The target was a protein from Archaea annotated as containing the catalytic domain of formamidopyrimidine-DNA glycosylase, a family of DNA repair enzymes that remove oxidised bases. The sequence used may be a single domain of it.

Target sequence: MPLGDPSGGSFEYTVEGLPESLAGAFIPVRDTGSSSRFYNRVLKMDLVSDDGETAVVGRKGFYLVLRKSQIFGVDTGIILGVDNPYDLHRRFIDEGVVFVRDPLRGPIGVYTSFRDEDGNVLHAVDRRAMGQRVDPPGTETDH

The binder was an antibody Fv, with its heavy chain variable domain written here as HC and its light chain variable domain as LC. Residues are numbered sequentially along each chain as shown, not by an antibody scheme.

Starting design: VH: EVQLVESGGGLVQPGGSLRLSCAASGYTFTSHNIHWVRQAPGKGLEWVGYNYAGEDYTNYNEKFKGRFTISSDKSKNTAYLQMNSLRAEDTAVYYCSRERYPTGFDYWGQGTLVTVSS VL: DIQMTQSPSSLSASVGDRVTITCRASQAISKALAWYQQKPGKAPKLLIYSASSLHTGVPSRFSGSGSGTDFTLTISSLQPEDFATYYCQEDYGTPLTFGQGTKVEIK

Predicted structure:
């Protein structure tokens, strides 16, 4: 029979304990205020909290955790599902966002890759094409 | 030419409601955010919030959340500010303006006056 | 909320004068600051964004500087059309906040 969390919290133990979802990802940033402004204005993510060392931004049930760090400008590996990577690319170019991969077909559909203000790389994929598109085997770049 | 035109202002009693409109033209409506800013007579500027019509996303000044609702209809290129439970201190000229990161508010409407008085 | 304090609240100057208006933020805001000009009965007009970037069509006599907490708008040679109220605005926090304004009057 599960009991409350041994550390004194309100959690109840269960026999399962497996991951229920992918809740978020960490992103190293120079300044949490400047970074959360970018994610709000460009990606429409709500600021949840910011204590000057860590900011949390959220959208549609997922979170990004912006951590102040001396090392930033990394490939985060984050893949955002979007309705149309070509439209995202066009809009972000107009906002001065730097792209490192234009929208092109790949193994999981059309995707594109861009940098935030600290040079971190994020990716955006056609959310409807996962597992449904079949591209020819080949190089990293298709024409 | 980029134009923003506010409408819907007028005289209303305390506790009343008004809906303001911001009709946009001369640019792609979903390329920018639309902000609402108010200015009480003889006073400075106060930010209300913004809407992004491409996703119907809204971000509020917490002071107004619950009484004011910001929205848009991209088929009409129009942003809206619904104001409820109006008080005398809500008397102001209400402006809409557009913004695209990282620039400031580059175009503004002429403003529409809301007067809350019994 | 971030408090934006402008100095002075008003000033009188003559055409041709160099005018300096300062804006101080209650916390560091990097370069996330804009300047607006407003004339009576008119909407504000963007002059400067990101502390020092001149908006398209704004005369080069306007310039902005600063980072962190202290920012300055400078008009190098005041013209008759520059008599107005000037506002700074931080574009860093939520809510976005404006300074109280600086009225520039003809001497």
């Amino acid at each position: 029979m599960p009991l409350g969390d041994p550390s004194g919290g309100s959690f109840e133990y269960t026999v399962e304990g497996l991951p229920e979802s992918l809740a978020g990802a960490f992103i190293p940033v120079r300044d949490t205020g400047s970074s959360s402004r970018f994610y709000n204005r460009v990606l429409k993510m709500d600021l949840v909290s910011d204590d000057g060392e860590t900011a949390v931004v959220g959208r549609k049930g997922f979170y990004l955790v912006l951590r102040k760090s001396q090392i930033f400008g990394v490939d985060t590996g984050i893949i955002l599902g979007v309705d149309n990577p070509y439209d995202l690319h066009r809009r972000f170019i107009d906002e001065g966002v730097v792209f490192v991969r234009d929208p092109l077909r790949g193994p999981i559909g059309v995707y594109t890759s861009f940098r935030d203000e600290d040079g971190n790389v994020l990716h955006a994929v056609d959310r409807r094409a996962m597992g449904q598109r079949v591209d020819p085997p080949g190089t990293e770049t298709d024409h | 030419e980029v134009q923003l035109v506010e409408s819907g202002g007028g005289l209303v009693q305390p506790g009343g409601s008004l809906r303001l409109s911001c009709a946009a033209s001369g640019y792609t409506f979903t390329s920018h955010n639309i902000h609402w800013v108010r200015q009480a007579p003889g006073k400075g500027l106060e930010w209300v919030g913004y809407n992004y019509a491409g996703e119907d996303y809204t971000n509020y000044n917490e002071k107004f959340k619950g009484r004011f609702t910001i929205s848009s209809d991209k088929s009409k290129n129009t942003a809206y500010l619904q104001m409820n439970s109006l008080r005398a201190e809500d008397t102001a000229v209400y402006y809409c303006s557009r913004e695209r990161y990282p620039t400031g508010f580059d175009y503004w409407g002429q403003g529409t006056l809301v007067t809350v008085s019994s | 909320d971030i408090q934006m304090t402008q100095s002075p609240s008003s000033l009188s100057a003559s055409v041709g004068d160099r005018v300096t208006i300062t804006c101080r933020a209650s916390q560091a805001i990097s370069k996330a600051l804009a300047w607006y000009q407003q004339k009576p009965g008119k909407a504000p007009k963007l002059l400067i964004y990101s502390a020092s970037s001149l908006h398209t069509g704004v005369p080069s006599r306007f310039s902005g500087s600063g980072s962190g907490t202290d920012f300055t708008l400078t008009i190098s040679s005041l013209q008759p059309e520059d008599f107005a109220t000037y506002y700074c605005q931080e574009d860093y926090g939520t809510p976005l906040t404006f300074g109280q304004g600086t009225k520039v009057e003809i001497k």

Everything below, structures and outcomes alike, came from computation; no experiment stands behind any statement about binding.

The site was polar and strongly charged. Its helices supplied Gly33, Ser36, Arg37, Asn40, Arg41, Arg91, Asp94 and Glu95, its strands Asp46 and Arg59, and its loops Asp31, Lys44, Lys60 and Glu117. Basic and acidic patches therefore lay close together. In the starting model, HC Glu55 (CDR-H2) and HC Glu99 (CDR-H3) formed salt bridges with target basic residues, HC Arg100 (CDR-H3) lay against target Asp94 and Glu95, and several tyrosines filled the space between. The starting design served as the first running best. Each mutant was built from the running best of the moment and took its place only if predicted to bind better.

The first mutant carried two replacements in CDR-H2, HC p.Glu55Tyr and HC p.Asn59Arg. It was predicted to bind far worse, and the model no longer placed it reliably on the target. HC Glu55 had formed salt bridges with target Arg59 and Lys60, while HC Asn59 had made only slight contact with Asn40 and Asp46. Tyrosine carries no charge to answer the two basic residues, which probably contributed, but the pair was not separated. The starting design stayed the running best.

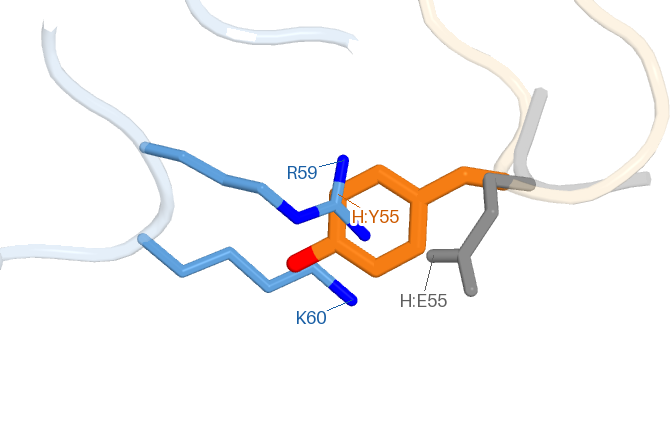
HC p.Glu55Tyr laid onto the earlier design's pose, with the old side chain in gray, the new one in orange and target Arg59 and Lys60 in blue. In every panel, a dashed line is a polar contact in that particular model; only those that persist from model to model count as bonds in the text.

The next mutant combined LC p.Asp91Glu and LC p.Tyr92Leu, both in CDR-L3. Predicted affinity was far lower, again with no dependable placement. LC Asp91 had formed salt bridges with target Arg37 and Arg41, and its backbone had hydrogen-bonded to Arg37. LC Tyr92 had hydrogen-bonded to Asp31 and rested on Gly33. Glutamate keeps the negative charge, whereas leucine cannot form a side-chain hydrogen bond, so the loss at 92 may have mattered more; this mutant alone could not show it. The running best was unchanged.

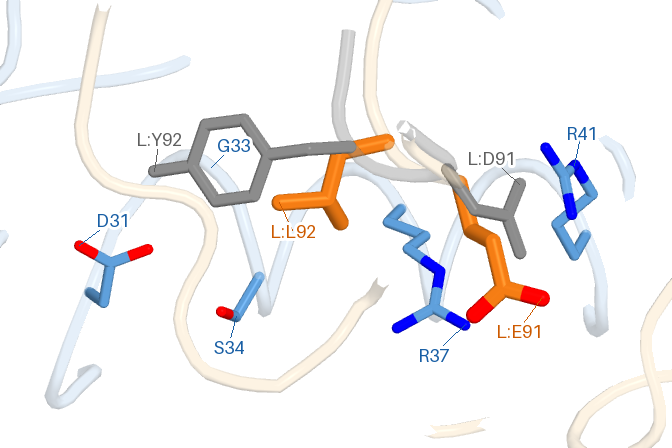
LC p.Asp91Glu and LC p.Tyr92Leu laid onto the earlier design's pose, with target Asp31, Gly33, Ser34, Arg37 and Arg41.

LC p.Tyr92Phe was then made by itself, and this replacement was predicted to be strongly deleterious. Phenylalanine keeps the aromatic ring and drops only the hydroxyl, yet the predicted complex was lost. The likeliest reading is that the hydrogen bond to target Asp31 was needed, and that a ring alone did not suffice here. The starting design was kept.

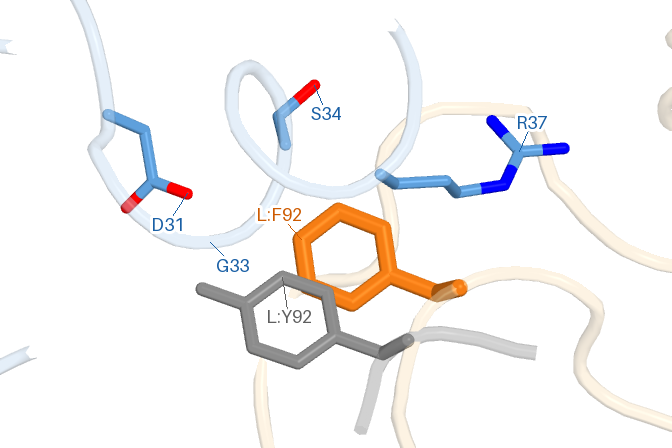
LC p.Tyr92Phe, with target Asp31, Gly33, Ser34 and Arg37.

One mutant changed both chains, with HC p.Tyr57His in CDR-H2 and LC p.Asp91Arg in CDR-L3. It was predicted to bind far worse, without a trustworthy pose. HC Tyr57 had hydrogen-bonded to target Asn40 and Asp46 and lain against Lys44 and Asp46. At LC 91, an acid facing Arg37 and Arg41 became a base, and like charges would be expected to repel. How much each replacement cost could not be told from the pair. The running best stood.

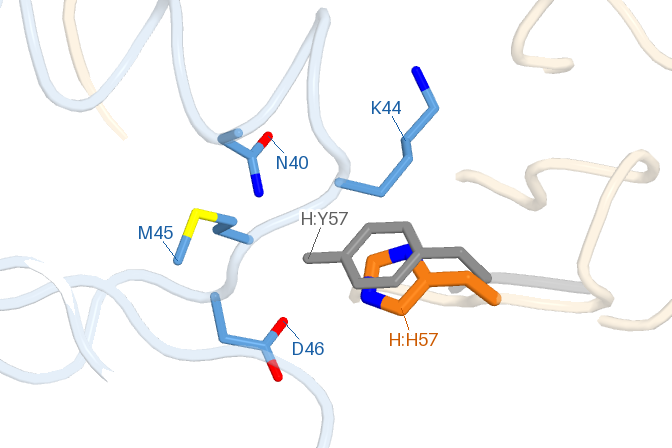
HC p.Tyr57His laid onto the earlier design's pose, with target Asn40, Lys44, Met45 and Asp46.

HC p.Tyr50Thr, also in CDR-H2, was predicted to weaken binding severely. HC Tyr50 had hydrogen-bonded to both the backbone and the side chain of target Asn40 and covered Arg41 and Lys44. Threonine retains a hydroxyl but is much smaller and has no ring, so it probably could not span the same contacts. No confident complex remained, and the starting design was retained.

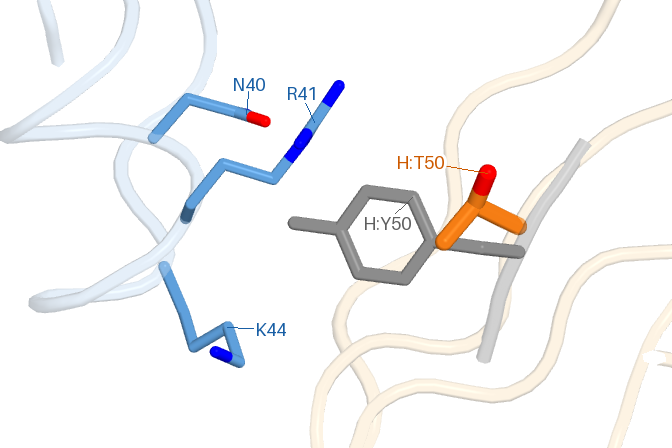
HC p.Tyr50Thr laid onto the earlier design's pose, with target Asn40, Arg41 and Lys44.

HC p.Arg100Lys, in CDR-H3, was predicted to bind better and became the new running best. HC Arg100 had lain against target Asp94 and Glu95; HC Lys100 touched them only lightly. Meanwhile HC Ser31, in CDR-H1, gained a hydrogen bond to Asp94 and contacts with Asp94 and Arg91. Lysine preserves the positive charge opposite two acids, and its slimmer end may have left room for the serine, though that is an inference.

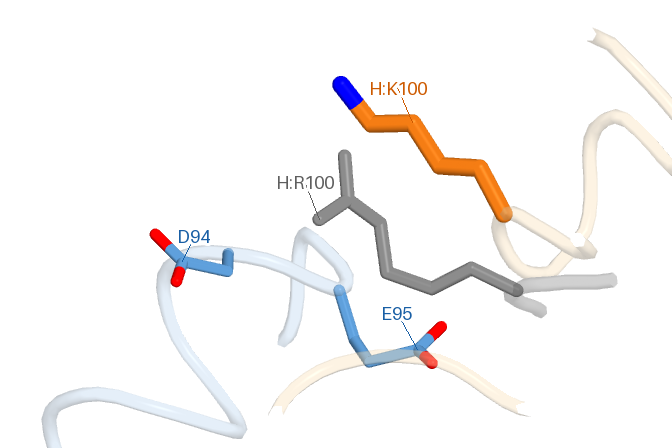
HC p.Arg100Lys, with target Asp94 and Glu95.

On this background, HC p.Tyr57His was tried alone. It was predicted to be strongly deleterious, with the binding pose lost. Histidine is aromatic and polar but smaller than tyrosine and lacks its hydroxyl, which may be why it could not stand in at target Asn40, Lys44 and Asp46. The result also showed that this replacement was enough by itself to account for a collapse like that of the earlier pair, leaving the effect of LC p.Asp91Arg unknown. The HC Lys100 design remained the running best.

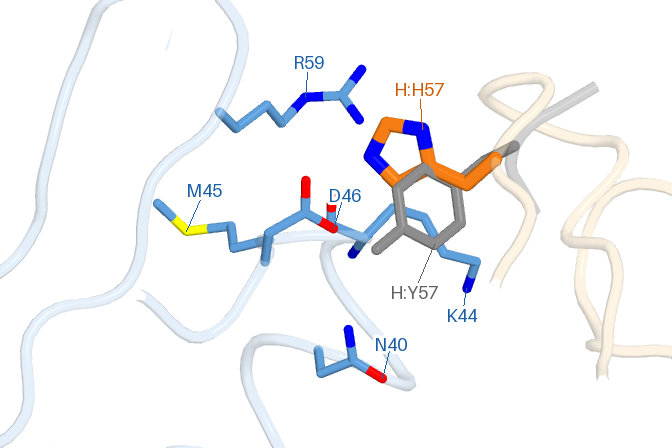
HC p.Tyr57His laid onto the earlier design's pose, with target Asn40, Lys44, Met45, Asp46 and Arg59.

Two CDR-H1 replacements followed together, HC p.Thr30Tyr and HC p.His32Arg. Predicted affinity was much lower, and no reliable pose was found. The original residues had made only marginal contacts, HC Thr30 with target Arg91 and HC His32 with Asp94 and Glu95. Arginine near two acids looks favorable on charge alone, so the contacts do not explain the loss; the added bulk may have disturbed the loop. The running best did not change.

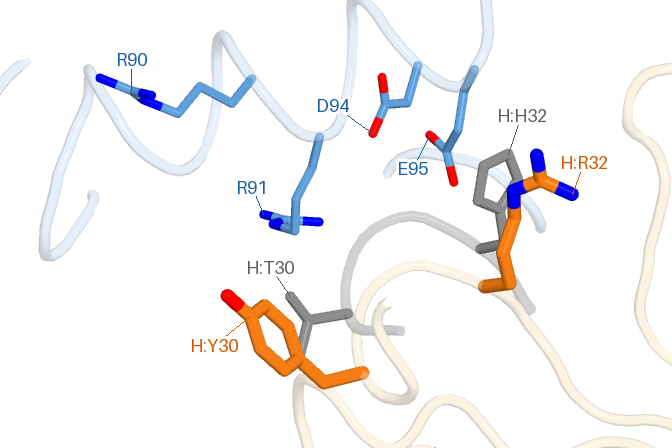
HC p.Thr30Tyr and HC p.His32Arg, with target Arg90, Arg91, Asp94 and Glu95.

Another CDR-H1 mutant joined HC p.His32Tyr to HC p.Asn33Ser. It was predicted to bind far worse, and its placement was not credible. HC Asn33 had hydrogen-bonded to the backbone of target Arg41 and to Lys44. Serine is polar but shorter, and may not have reached both partners. With HC 32 altered as well, the blame stayed open, and the running best was kept.

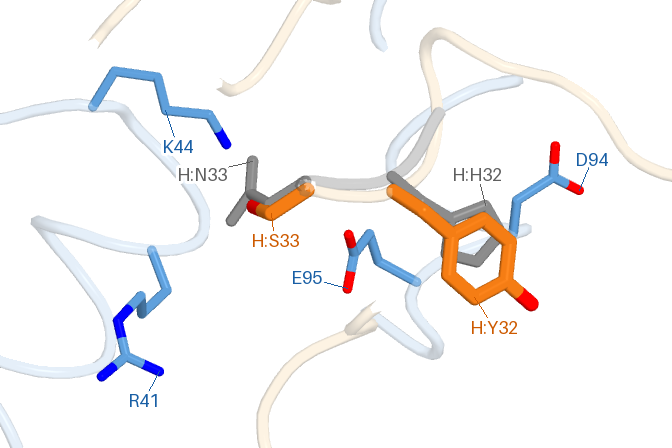
HC p.His32Tyr and HC p.Asn33Ser laid onto the earlier design's pose, with target Arg41, Lys44, Asp94 and Glu95.

HC p.Tyr57Asp was predicted to weaken binding drastically, again with no settled complex. Aspartate loses the ring and places a negative charge near target Asp46, where repulsion is plausible, even with Lys44 nearby. The HC Lys100 design was still the running best.

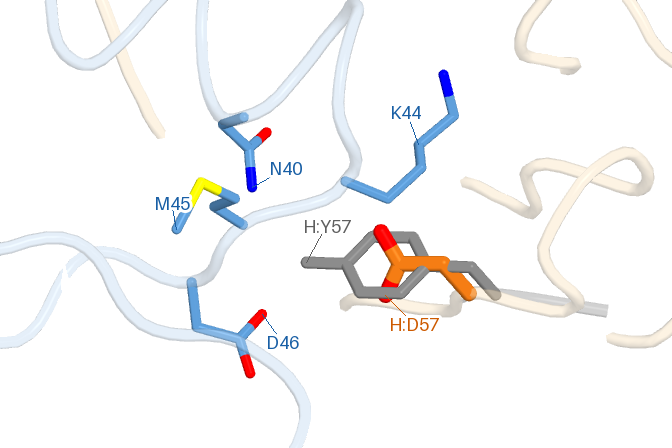
HC p.Tyr57Asp laid onto the earlier design's pose, with target Asn40, Lys44, Met45 and Asp46.

HC p.His32Tyr, now separated from the change at HC 33, was predicted to bind worse, though the complex held together. HC Tyr32 made no steady contact with the target. HC Lys100 settled against Glu95, but HC Ser31 lost its hydrogen bond to Asp94 and its contacts with Arg91 and Asp94. The larger tyrosine probably displaced the serine. Because this loss was milder than that of the earlier pair, HC p.Asn33Ser, or its combination with HC Tyr32, was the likelier cause of that collapse. The running best was not replaced.

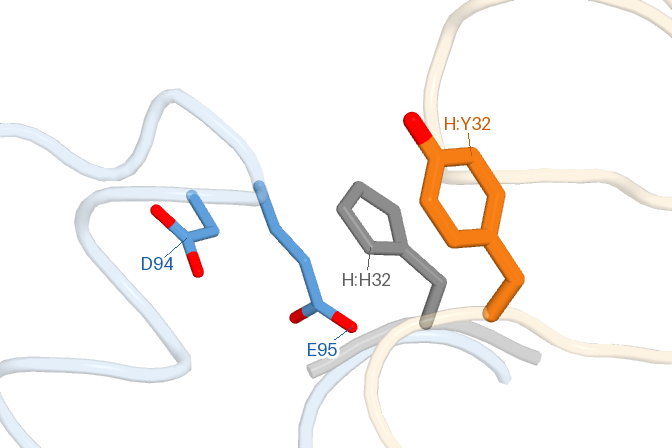
HC p.His32Tyr, with target Asp94 and Glu95.

A further mutant paired HC p.Ile34Met in CDR-H1 with HC p.Glu55Asp in CDR-H2. It was predicted to bind better and became the running best. HC 34 made no steady target contact before or after. HC Asp55 kept the salt bridge with target Arg59 but gave up the one with Lys60, and contacts from HC Tyr50 to Lys44 and from the HC Tyr101 backbone to Glu95 also disappeared. Fewer contacts do not explain a gain, and neither replacement can be credited singly.

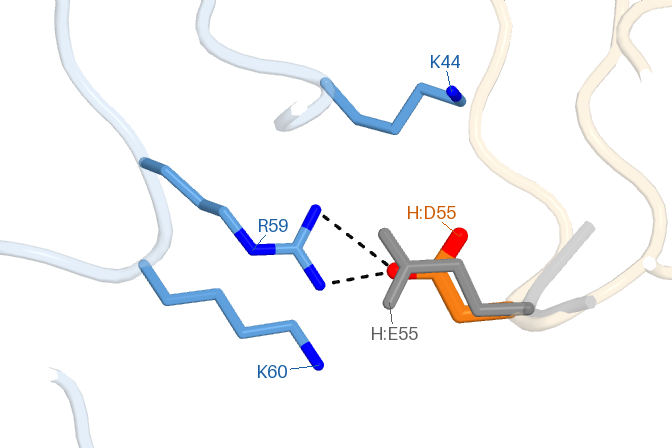
HC p.Glu55Asp, with target Lys44, Arg59 and Lys60.

HC p.Tyr57Thr was predicted to be strongly deleterious, and the complex could not be modelled with confidence. Threonine has a hydroxyl but no aromatic ring, so a hydroxyl alone seemed insufficient at this position. The HC Met34 and Asp55 design was carried forward.

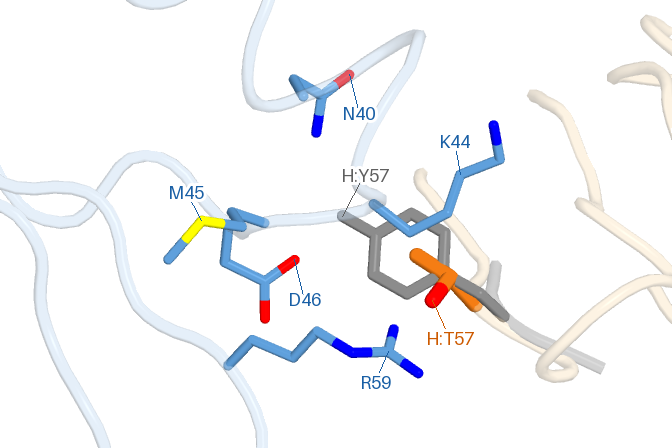
HC p.Tyr57Thr laid onto the earlier design's pose, with target Asn40, Lys44, Met45, Asp46 and Arg59.

HC p.Tyr57Met was combined with HC p.Tyr101Leu in CDR-H3. Predicted affinity was far lower, and the binder was placed differently on the target. HC Tyr101 had hydrogen-bonded to target Glu117 and covered Arg37, Phe38, Arg41 and Val42. In the new pose, HC Met57 met Gly106 and Pro107, while HC Leu101 lay among Tyr86, Leu104, Arg105 and Val110. Two greasy side chains probably could not replace the polar contacts of two tyrosines, but their effects were not separated. The running best was unaltered.

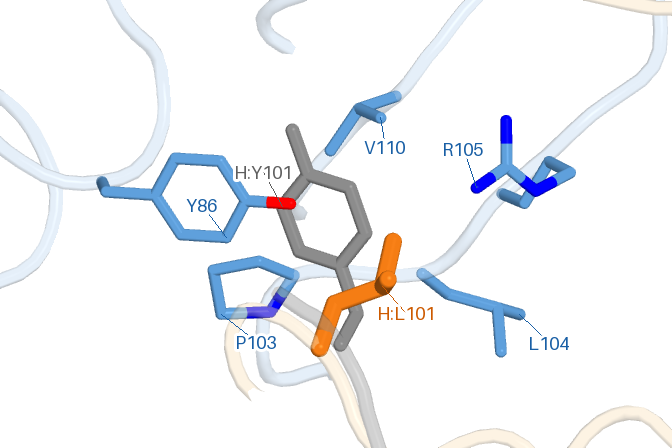
HC p.Tyr101Leu, with the old binder laid onto the new pose and target Tyr86, Pro103, Leu104, Arg105 and Val110.

LC p.Pro95Lys, in CDR-L3, was predicted to strengthen binding and was adopted as the running best. Neither LC Pro95 nor LC Lys95 held a steady contact with the target. The gains appeared elsewhere: a backbone-to-backbone hydrogen bond between LC Gly93 and target Gly33, and contacts from LC Thr94 to Ser36 and from HC Tyr50 to Asn40. Losing proline's rigid ring may have let the loop settle closer, but the contacts do not prove it.

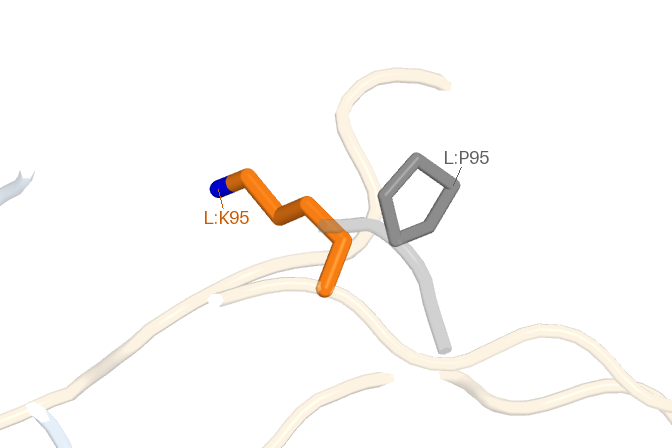
LC p.Pro95Lys, with no target residue close enough to be drawn.

That mutant was the overall best, predicted to bind far better than the starting design. It carried HC Met34, HC Asp55, HC Lys100 and LC Lys95.

Final design: VH: EVQLVESGGGLVQPGGSLRLSCAASGYTFTSHNMHWVRQAPGKGLEWVGYNYAGDDYTNYNEKFKGRFTISSDKSKNTAYLQMNSLRAEDTAVYYCSREKYPTGFDYWGQGTLVTVSS VL: DIQMTQSPSSLSASVGDRVTITCRASQAISKALAWYQQKPGKAPKLLIYSASSLHTGVPSRFSGSGSGTDFTLTISSLQPEDFATYYCQEDYGTKLTFGQGTKVEIK

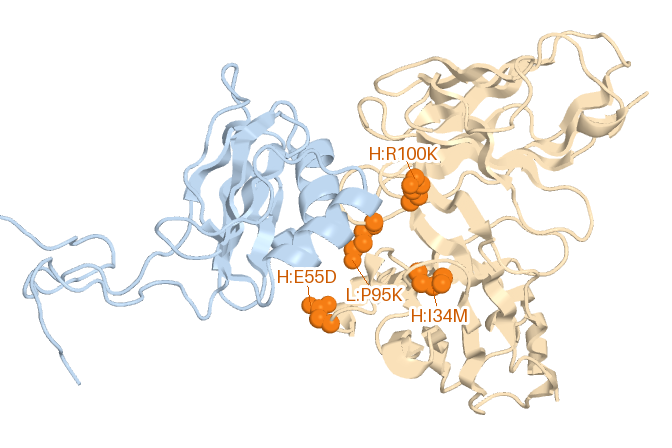
The whole final complex, with the target in pale blue, the binder in pale orange and the side chains that differ from the start as orange spheres.

Taken together, the predictions favored a binder that met this charged, polar site with tyrosines able to use both ring and hydroxyl. HC Tyr57 was the clearest case: histidine, aspartate and threonine each failed alone, and methionine failed in a pair. LC Tyr92 needed more than a ring, since phenylalanine was not tolerated, and HC Tyr50 could not be cut down to threonine. HC Tyr101 looked important too, though it was changed only alongside HC Tyr57. At HC 55 an acid facing target Arg59 was favored, with aspartate acceptable; tyrosine failed there only in company with HC Arg59. HC 100 suited a lysine near Asp94 and Glu95, and HC 32 was best left as histidine so that HC Ser31 could reach Asp94. HC Asn33 was probably worth keeping. LC Asp91 and HC Glu99 faced target arginines and made sense as acids, but the first was never tested alone and the second never changed. What the predictions advised against was trimming or greasing the central tyrosines, and adding bulk to CDR-H1.